A glutamate on one helix of the DUF4065 domain-containing protein from Eubacteriales stood out in this binding site: it placed a negative charge beside a patch of hydrophobic side chains, and the starting nanobody met it with a lysine, a threonine and a tyrosine. All structures and binding outcomes described here came from a predictive model, and none was measured.

Target sequence: MYDVINLSEYIITKCIKENHLINSMQLQYILYYIQKAFLIEKDKLAFLDDIRVKAWGPAISSVYDRYCGYGTMPIFFSPAKYNVAKEDKQLIDSIIESKRVLTPWDLAEELRRKDKVWKQIYKKGSGLFNKKIPVSLLKTTGGRNIWNIN

Starting nanobody: QVQLVESGGGLVQAGGSLRLSCAASRRILSAYSMAWFRQAPGKEREFVAKILPGSGYTTYGDSVKGRFTISRDNAEYLVYLQMDSLKPEDTAVYYCAAVGGIVLENTEEYYEYWGQGTQVTVSS

The two are predicted to dock like this:
Amino acid sequence: MYDVINLSEYIITKCIKENHLINSMQLQYILYYIQKAFLIEKDKLAFLDDIRVKAWGPAISSVYDRYCGYGTMPIFFSPAKYNVAKEDKQLIDSIIESKRVLTPWDLAEELRRKDKVWKQIYKKGSGLFNKKIPVSLLKTTGGRNIWNIN
Amino acid sequence: QVQLVESGGGLVQAGGSLRLSCAASRRILSAYSMAWFRQAPGKEREFVAKILPGSGYTTYGDSVKGRFTISRDNAEYLVYLQMDSLKPEDTAVYYCAAVGGIVLENTEEYYEYWGQGTQVTVSS
């Protein structure tokens, strides 16, 4: 389990070093997929922070606060270097490499079309905005969990 | 469009080994999640193994962990399933499946492209 800002700095440092910069929105999507992957593949959380529903996509408040100063511009500086555990590195890096090549628009479209969590969000409309995404829903492997907000 | 063709199935005695191959109609390894599923008669299709694009992270179904290994070739056209220590309950039609990008879920509805399957029969 990681501090989410430390994990964000790992992601950013990798992207800077490999000359494939990402913006704050792409970072939020990558963290969403990492958390989901840890729940499905490892039966554990990558981080404790809540992921909330915003009009533009998944959002972690502390990550937004840390990087909002870049606006839509690529994040080009990381003040510290953080490492991930050896047993986690292959999964984390696969997600970073696969998702950083997509624009924020492409990532939003992917969630809308393929992700059962976000399909429910789009069907429910604004009723779910700013709600926490339940951990049990993120772990969905067969589409059985339904987000009940009543 | 991606076309997938499985091969390498057959009859083998319990405790034996087989290697299945999945040939793709184009290079897929850097962009696609690849998986093997199997279906025994009268049963639902079961997840066997997955390999993610990029770093090649692998995932296995509980019933095959430690016995089966998914891999891919450097030319990006072939995915393999090495099956060791085979048991009669491994008897099934084995299917290769693919989808663009990373898929995290281990269920068949997330995969877009499918081969026609290859029969594996394990005799006791």
């Amino acid at each position: 389990m990681y501090d989410v800002i430390n994990l964000s700095e790992y992601i950013i440092t990798k992207c800077i070093k490999e000359n494939h910069l990402i913006n704050s929105m792409q970072l939020q999507y990558i963290l969403y997929y990492i958390q989901k992957a840890f729940l499905i593949e490892k039966d554990k959380l990558a981080f404790l922070d809540d992921i909330r529903v915003k009009a533009w996509g998944p959002a972690i408040s502390s990550v937004y606060d840390r990087y909002c100063g870049y606006g839509t511009m690529p994040i080009f500086f990381s003040p510290a270097k953080y490492n991930v555990a050896k047993e986690d590195k292959q999964l984390i890096d696969s997600i970073i490499e696969s998702k950083r090549v997509l624009t924020p628009w492409d990532l939003a479209e992917e969630l809308r079309r393929k992700d059962k969590v976000w399909k429910q969000i789009y069907k429910k409309g604004s009723g779910l905005f700013n709600k926490k995404i339940p951990v049990s829903l993120l772990k969905t492997t067969g589409g059985r969990n339904i987000w009940n907000i009543n | 469009q991606v076309q997938l063709v499985e091969s390498g199935g057959g009859l083998v005695q319990a405790g034996g080994s087989l290697r299945l191959s999945c040939a793709a109609s184009r290079r897929i390894l850097s962009a696609y999640s690849m998986a093997w599923f199997r279906q025994a008669p009268g049963k639902e299709r079961e997840f066997v193994a997955k390999i993610l694009p990029g770093s090649g992270y692998t995932t296995y179904g509980d019933s095959v962990k430690g016995r089966f290994t998914i891999s891919r070739d450097n030319a990006e056209y072939l995915v393999y399933l090495q099956m060791d220590s085979l048991k009669p309950e491994d008897t099934a039609v084995y299917y290769c499946a693919a989808v663009g990008g990373i898929v995290l879920e281990n269920t068949e509805e997330y995969y877009e492209y499918w081969g026609q399957g290859t029969q594996v029969t394990v005799s006791s």

Residues are numbered sequentially along each chain, without an antibody numbering scheme. The glutamate was target E41, and its partners were K50, T59 and Y57 in the binder's CDR2. From CDR3, I102 and L104 lay against the target's helices, while E105 and Y110 reached the target lysines K36 and K116, respectively. Each variant was built on the current lead, meaning the best design up to that point.

The first variant combined the swaps G101E and L104Y, and its predicted affinity fell far below that of the starting nanobody. Binder G101 had only grazed target S98, whereas L104 had rested on target K36 and A37. The model could not place the variant reliably, so there were no new contacts to inspect. A tyrosine may have been too bulky for the leucine's place, or the loop may have needed the flexibility of glycine.

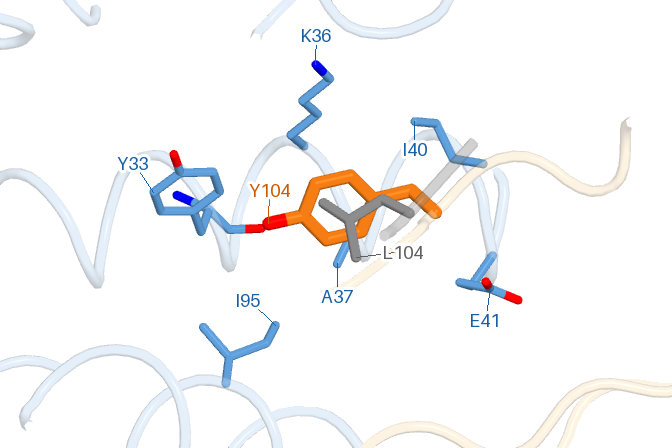
The L104Y swap near target K36, A37 and I40, with the old side chain in gray, the new one in orange and target residues in blue. Dashes in these pictures mark polar contacts in a single prediction; the text follows the consensus of the predictions, so the two can differ.

With L29I, A31R and S55A, predicted affinity stayed about level, and the starting design remained the current lead. Binder positions 29 and 31 had no consistent contact before or after. At position 55, alanine gave up the serine's side-chain hydrogen bonds to target Q90 and S94, but it nestled against target Q90, D93 and S94 and added a backbone hydrogen bond to E97. These gains and losses may have cancelled.

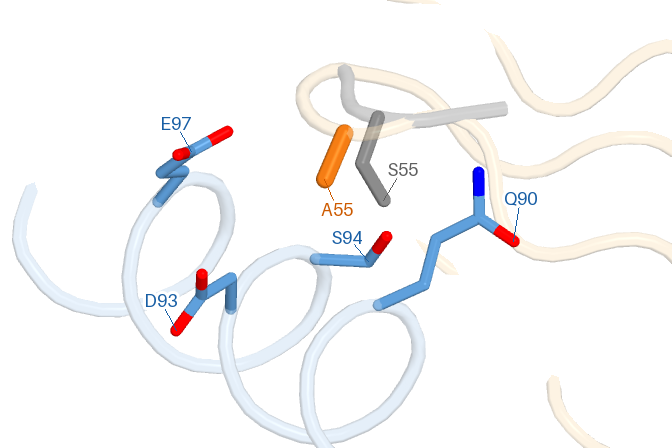
The S55A swap beside target Q90, D93, S94 and E97.

Pairing L52Y with Y57L made the nanobody far less likely to bind, by the model. The ring of binder Y57 had lain across target E41, Q90 and L91, while L52 had only brushed target L91. No dependable binding position emerged afterward. Leucine offers less surface than tyrosine, and a new ring at position 52 could have caused crowding, but the two effects could not be separated.

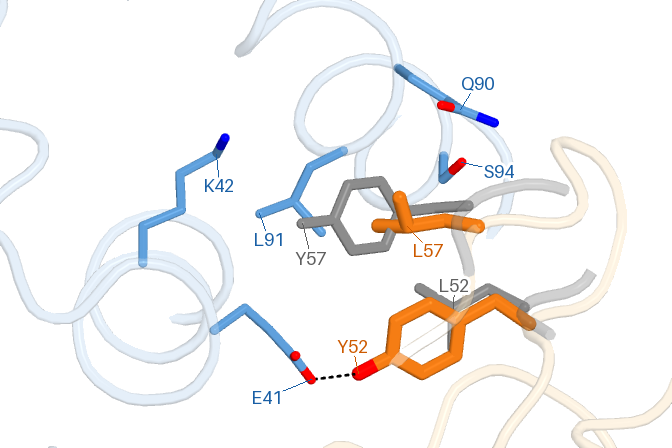
The Y57L and L52Y swaps with target E41, Q90, L91 and S94.

A variant carrying Y57E, T59G, V99L and N106L underperformed badly in silico. Binder Y57 and T59 had both leaned on target E41, with T59 also hydrogen bonding to it, whereas V99 and N106 had been marginal contacts. The new complex was too uncertain to interpret. Plausibly, the swaps stripped the target glutamate of partners while setting a repelling negative charge next to it.

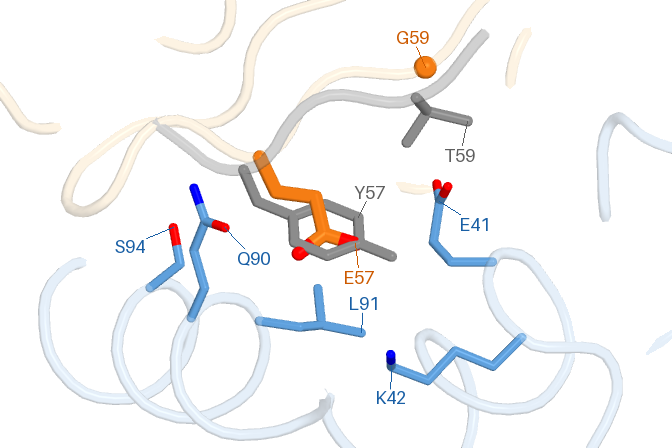
The Y57E and T59G swaps facing target E41, K42, Q90 and L91.

The combination of S33T, S55A and G100N outperformed the starting design in silico and became the current lead. Binder A55 again settled against target D93 and S94, with backbone hydrogen bonds to Q90 and E97. A methyl group can fit close against a helix without needing a polar partner. Binder position 33 stayed out of steady contact, and N100 lost the backbone hydrogen bond that glycine had made to target K114. Since S55A had also appeared in a neutral variant, the contacts did not explain the gain.

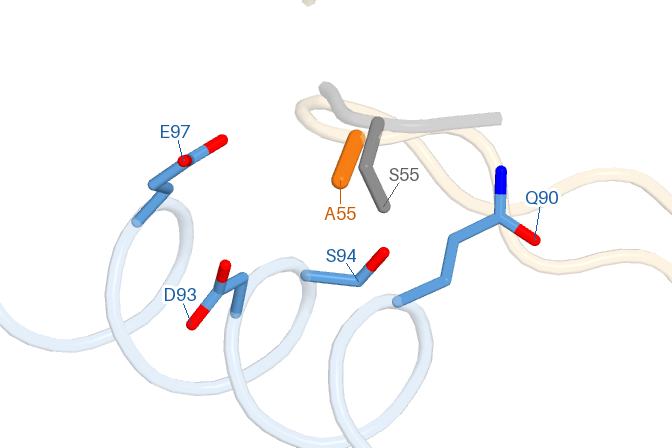
The S55A swap against target Q90, D93, S94 and E97.

Predicted affinity fell when G54N, Y57L, I102L and Y110Q were added to this lead. Binder L57 kept target Q90 and L91 but lost E41, and Q110 exchanged packing against target K116 for a hydrogen bond to the backbone of K114. Binder L102 added target S94 and K99 to the isoleucine's contacts with I95 and S98, while binder N54 remained peripheral. The whole nanobody shifted, gaining contacts through CDR3 as its L52 and A55 came away from target S94. The loosening of CDR2 may have outweighed those gains.

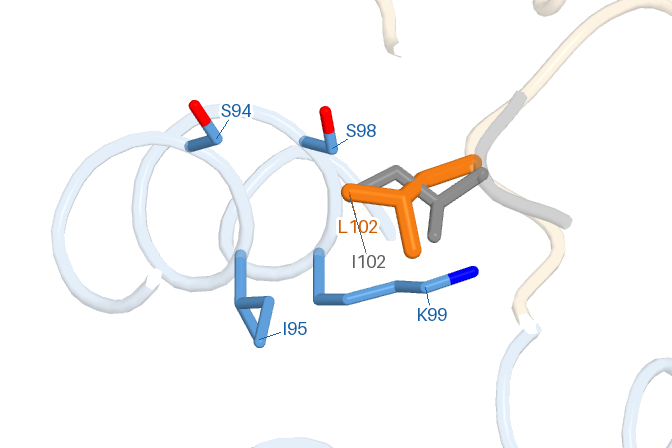
The I102L swap among target S94, I95, S98 and K99.

Next came P53Y, Y57F, N100Y and Y110S, which together underperformed the current lead in silico. Binder F57 reproduced the tyrosine's contacts, suggesting that they depended on the ring more than the hydroxyl. Binder Y53 gained packing against target E97 and S98 and a backbone hydrogen bond to S94. However, Y100 found no lasting partner, and the short S110 no longer reached target K116. That lost contact was one possible cause among the simultaneous changes.

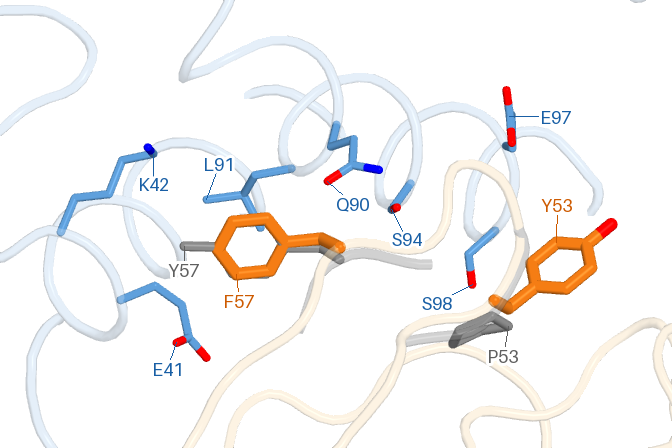
The Y57F and P53Y swaps with target E41, Q90, L91, S94, E97 and S98.

By the model, a variant with L52I, A55R, Y57Q and L104K was much less likely to bind. In the current lead, binder L52, A55 and Y57 had lined the target helix running from Q90 to E97, and binder L104 had covered target K36 and A37. The variant had no convincing docked arrangement. Arginine may have overfilled the alanine's space, glutamine lacked the flat ring, and a lysine at position 104 would have brought positive charge toward target K36.

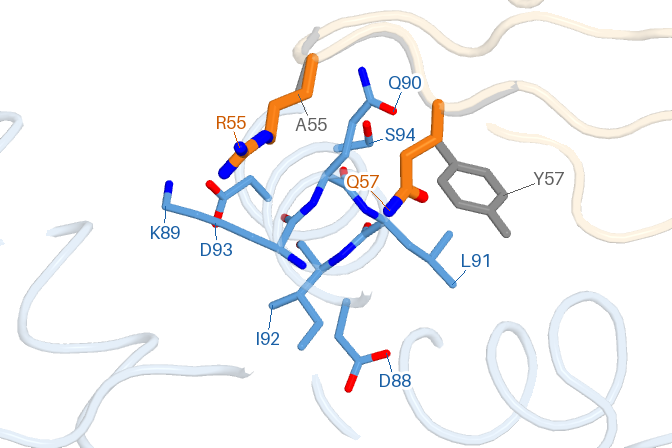
The A55R and Y57Q swaps, overlaid on the earlier design's pose, near target Q90, L91, D93 and S94.

Predicted affinity dropped steeply with Y57T and E105Q. Binder E105 had formed a salt bridge with target K36 and rested against T141, while binder Y57 had spanned target E41, Q90 and L91. The model left the variant's placement unresolved. Threonine was probably too short to stand in for the ring, and neutral glutamine could not have kept the salt bridge.

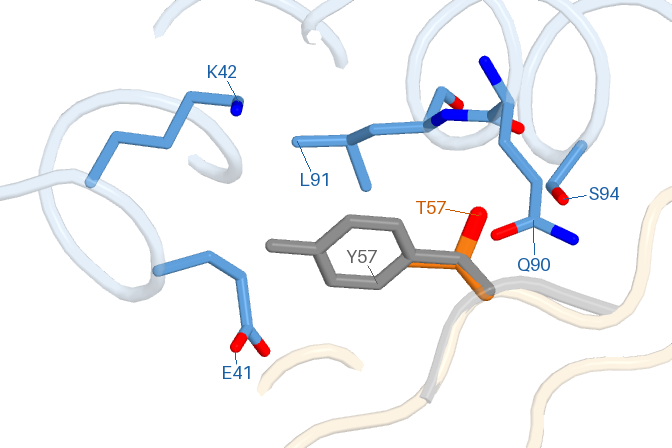
The Y57T swap, overlaid on the earlier design's pose, near target E41, Q90 and L91.

The L52I and Y110E variant performed on a par with the current lead in silico and was not carried forward. Binder I52 touched target S94 as leucine had, and E110 replaced the tyrosine's packing against target K116 with a salt bridge. Lysine has both a hydrocarbon stem and a charged tip, which may explain why either a ring or an acid could serve as its partner.

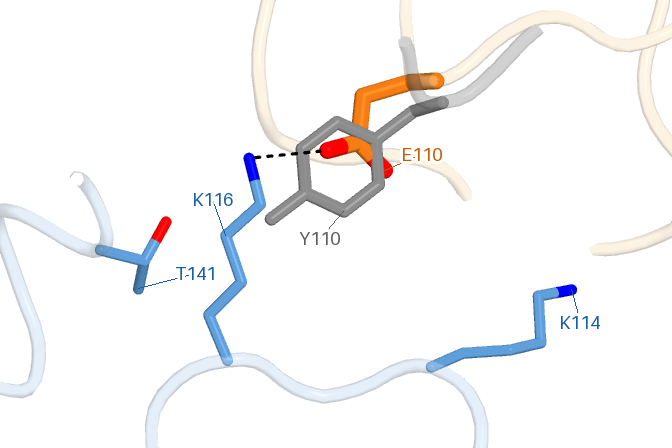
The Y110E swap beside target K114, K116 and T141.

With T58P and I102L, predicted affinity rose sharply, and this variant became the current lead. Binder I102 had sat against target I95 and S98, whereas L102 reached target Y33, I95 and K99. Leucine branches farther from the backbone than isoleucine, which may have suited this hydrophobic patch. Binder P58 only skimmed target Q90, as threonine had, but proline might have stiffened CDR2, where P53 now pressed on target S98. Neither swap was tested alone, and I102L had earlier been part of a variant that lost ground.

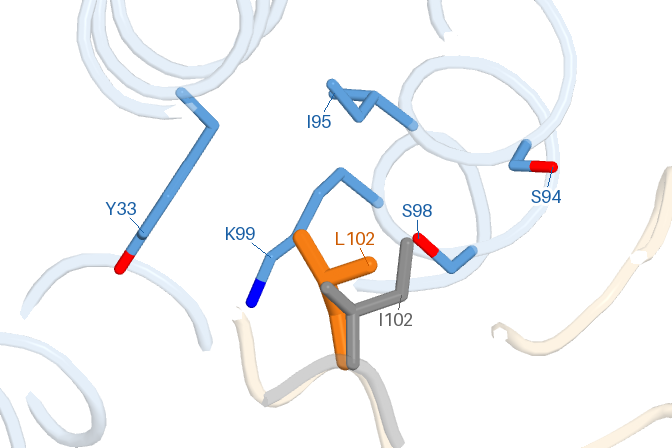
The I102L swap with target Y33, I95, S98 and K99.

Introducing P53T, G56L and P58L gave a variant that underperformed by a wide margin in silico. Binder G56 had made backbone hydrogen bonds to target Q90 and S94, and L56 kept neither. Binder T53 lost the proline's packing against target S98, L58 had no stable contact, and both L52 and Y57 of the binder let go of target S94. Glycine can adopt backbone shapes that leucine cannot, so a distorted CDR2 turn was a reasonable explanation, though removing the prolines may also have mattered.

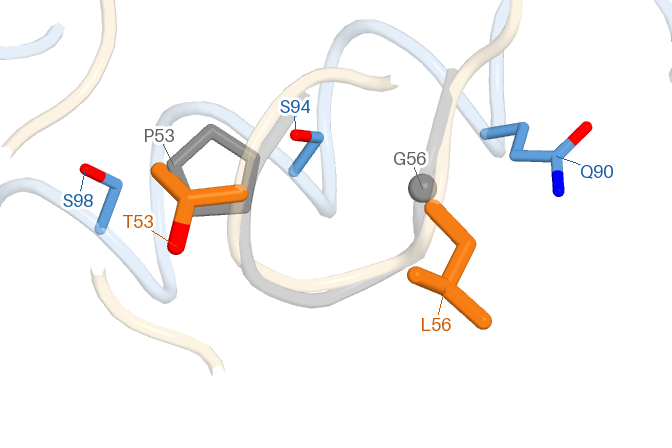
The G56L and P53T swaps along target Q90, S94 and S98.

The swaps I28S, A31R, P53S and V103N made the nanobody more likely to bind, by the model, and all passed into the current lead. Where binder P53 had simply rested on target S98, serine hydrogen bonded to it through both backbone and side chain. Binder L102 also gained contact with target S98, while binder positions 28, 31 and 103 had no steady partners before or after. The serine was thus the most visible candidate for the gain, although it was not isolated. The improvement came despite the loss of salt bridges from binder E105 to target K36 and from binder E109 to target K116.

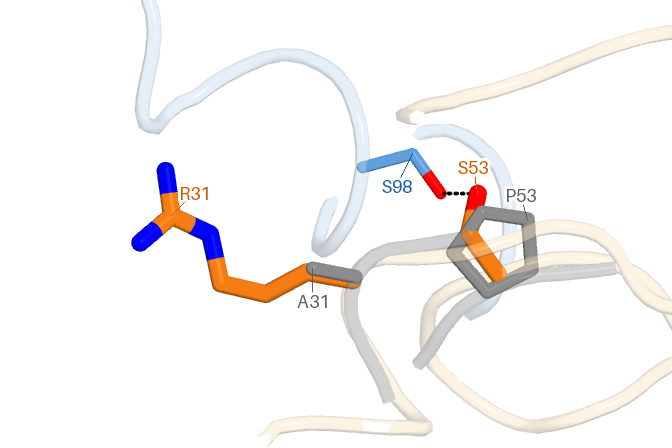
The P53S and A31R swaps, shown with target S98.

A variant combining L102F, L104N, T107A and Y110M showed a large fall in predicted affinity. Binder L102 had fitted among target Y33, I95, S98 and K99, and L104 had covered target K36, A37 and I40. Binder Y110 had both packed against and hydrogen bonded to target K116, while T107 had no regular partner. No trustworthy complex was predicted. Phenylalanine may have been too large for its site, and polar asparagine was probably a poor match for the target's alanine and isoleucine.

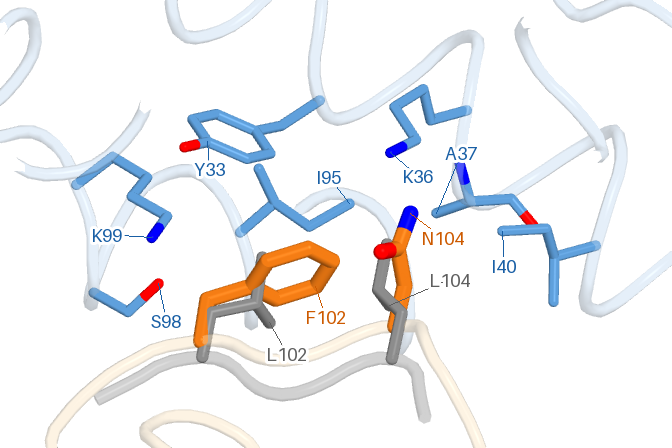
The L102F and L104N swaps over target Y33, K36, A37, I40, I95 and K99.

After K50E, L52V and E105L, the model judged binding much less likely. Binder K50 had formed a salt bridge with target E41, L52 had touched target S94, and E105 had lain against target T141 while hydrogen bonding to the backbone of G142. The variant found no well-defined position on the target. Charge reversal beside target E41 was a natural suspect, although leucine also lacked the polar group of the binder glutamate it replaced.

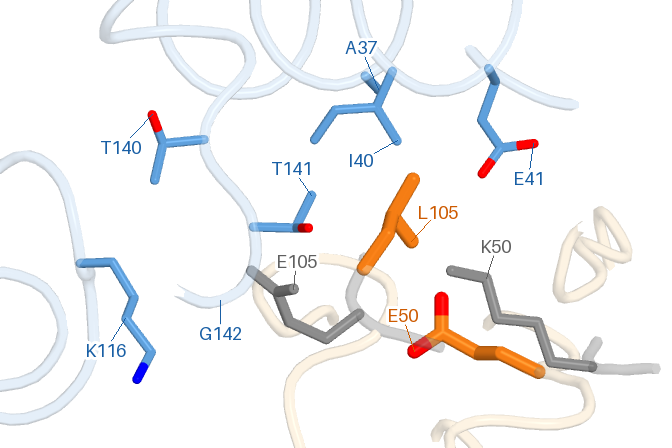
The E105L and K50E swaps near target E41, K116, T141 and G142.

The set of S53P, N103P and Y111F strongly underperformed the current lead in silico. Restoring proline at binder position 53 removed the hydrogen bonds to target S98, and binder L102 lost its contact with that residue too. Binder positions 103 and 111 remained without steady contacts, and the return of the salt bridge between binder E105 and target K36 did not compensate. The result supported a role for the serine, though proline at position 103 could also have bent CDR3 unfavorably.

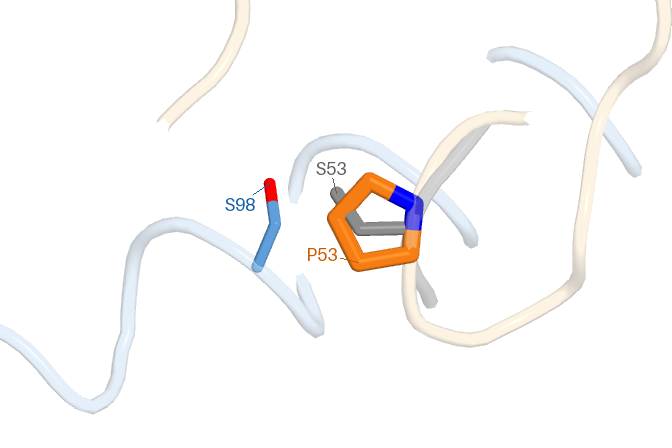
The S53P swap next to target S98.

The best design overall carried S33T, S55A and G100N, then T58P and I102L, and finally I28S, A31R, P53S and V103N. Its predicted affinity was far above that of the starting nanobody, and its interface was modelled with confidence.

Final nanobody: QVQLVESGGGLVQAGGSLRLSCAASRRSLSRYTMAWFRQAPGKEREFVAKILSGAGYPTYGDSVKGRFTISRDNAEYLVYLQMDSLKPEDTAVYYCAAVNGLNLENTEEYYEYWGQGTQVTVSS

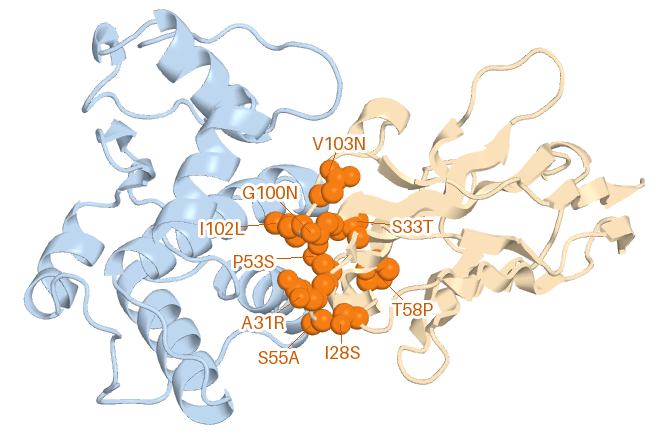
The whole final complex, with the target in pale blue, the binder in pale orange and side chains that differ from the start as orange spheres.

The predictions favored a binder that surrounded target E41 with a positive K50, a hydrogen-bonding T59 and an aromatic ring at position 57. Along the target helix from Q90 to S98, they favored a compact CDR2, with an aliphatic residue at 52, serine at 53, alanine at 55, glycine at 56 and proline at 58, leaving the backbone close enough to form hydrogen bonds. In CDR3, they favored leucine at 102 against target Y33 and I95, and leucine at 104 against target K36, A37 and I40. At the rim, binder E105 met target T141 and G142, and either tyrosine or glutamate at 110 suited target K116.

Because swaps always came in groups, the preferences at single positions remained inferences. The changes to avoid, as the predictions had it, were acids facing target E41, loss of the ring at binder position 57, bulky side chains at 55 or 56, and polar or aromatic replacements for the binder's leucine at 104.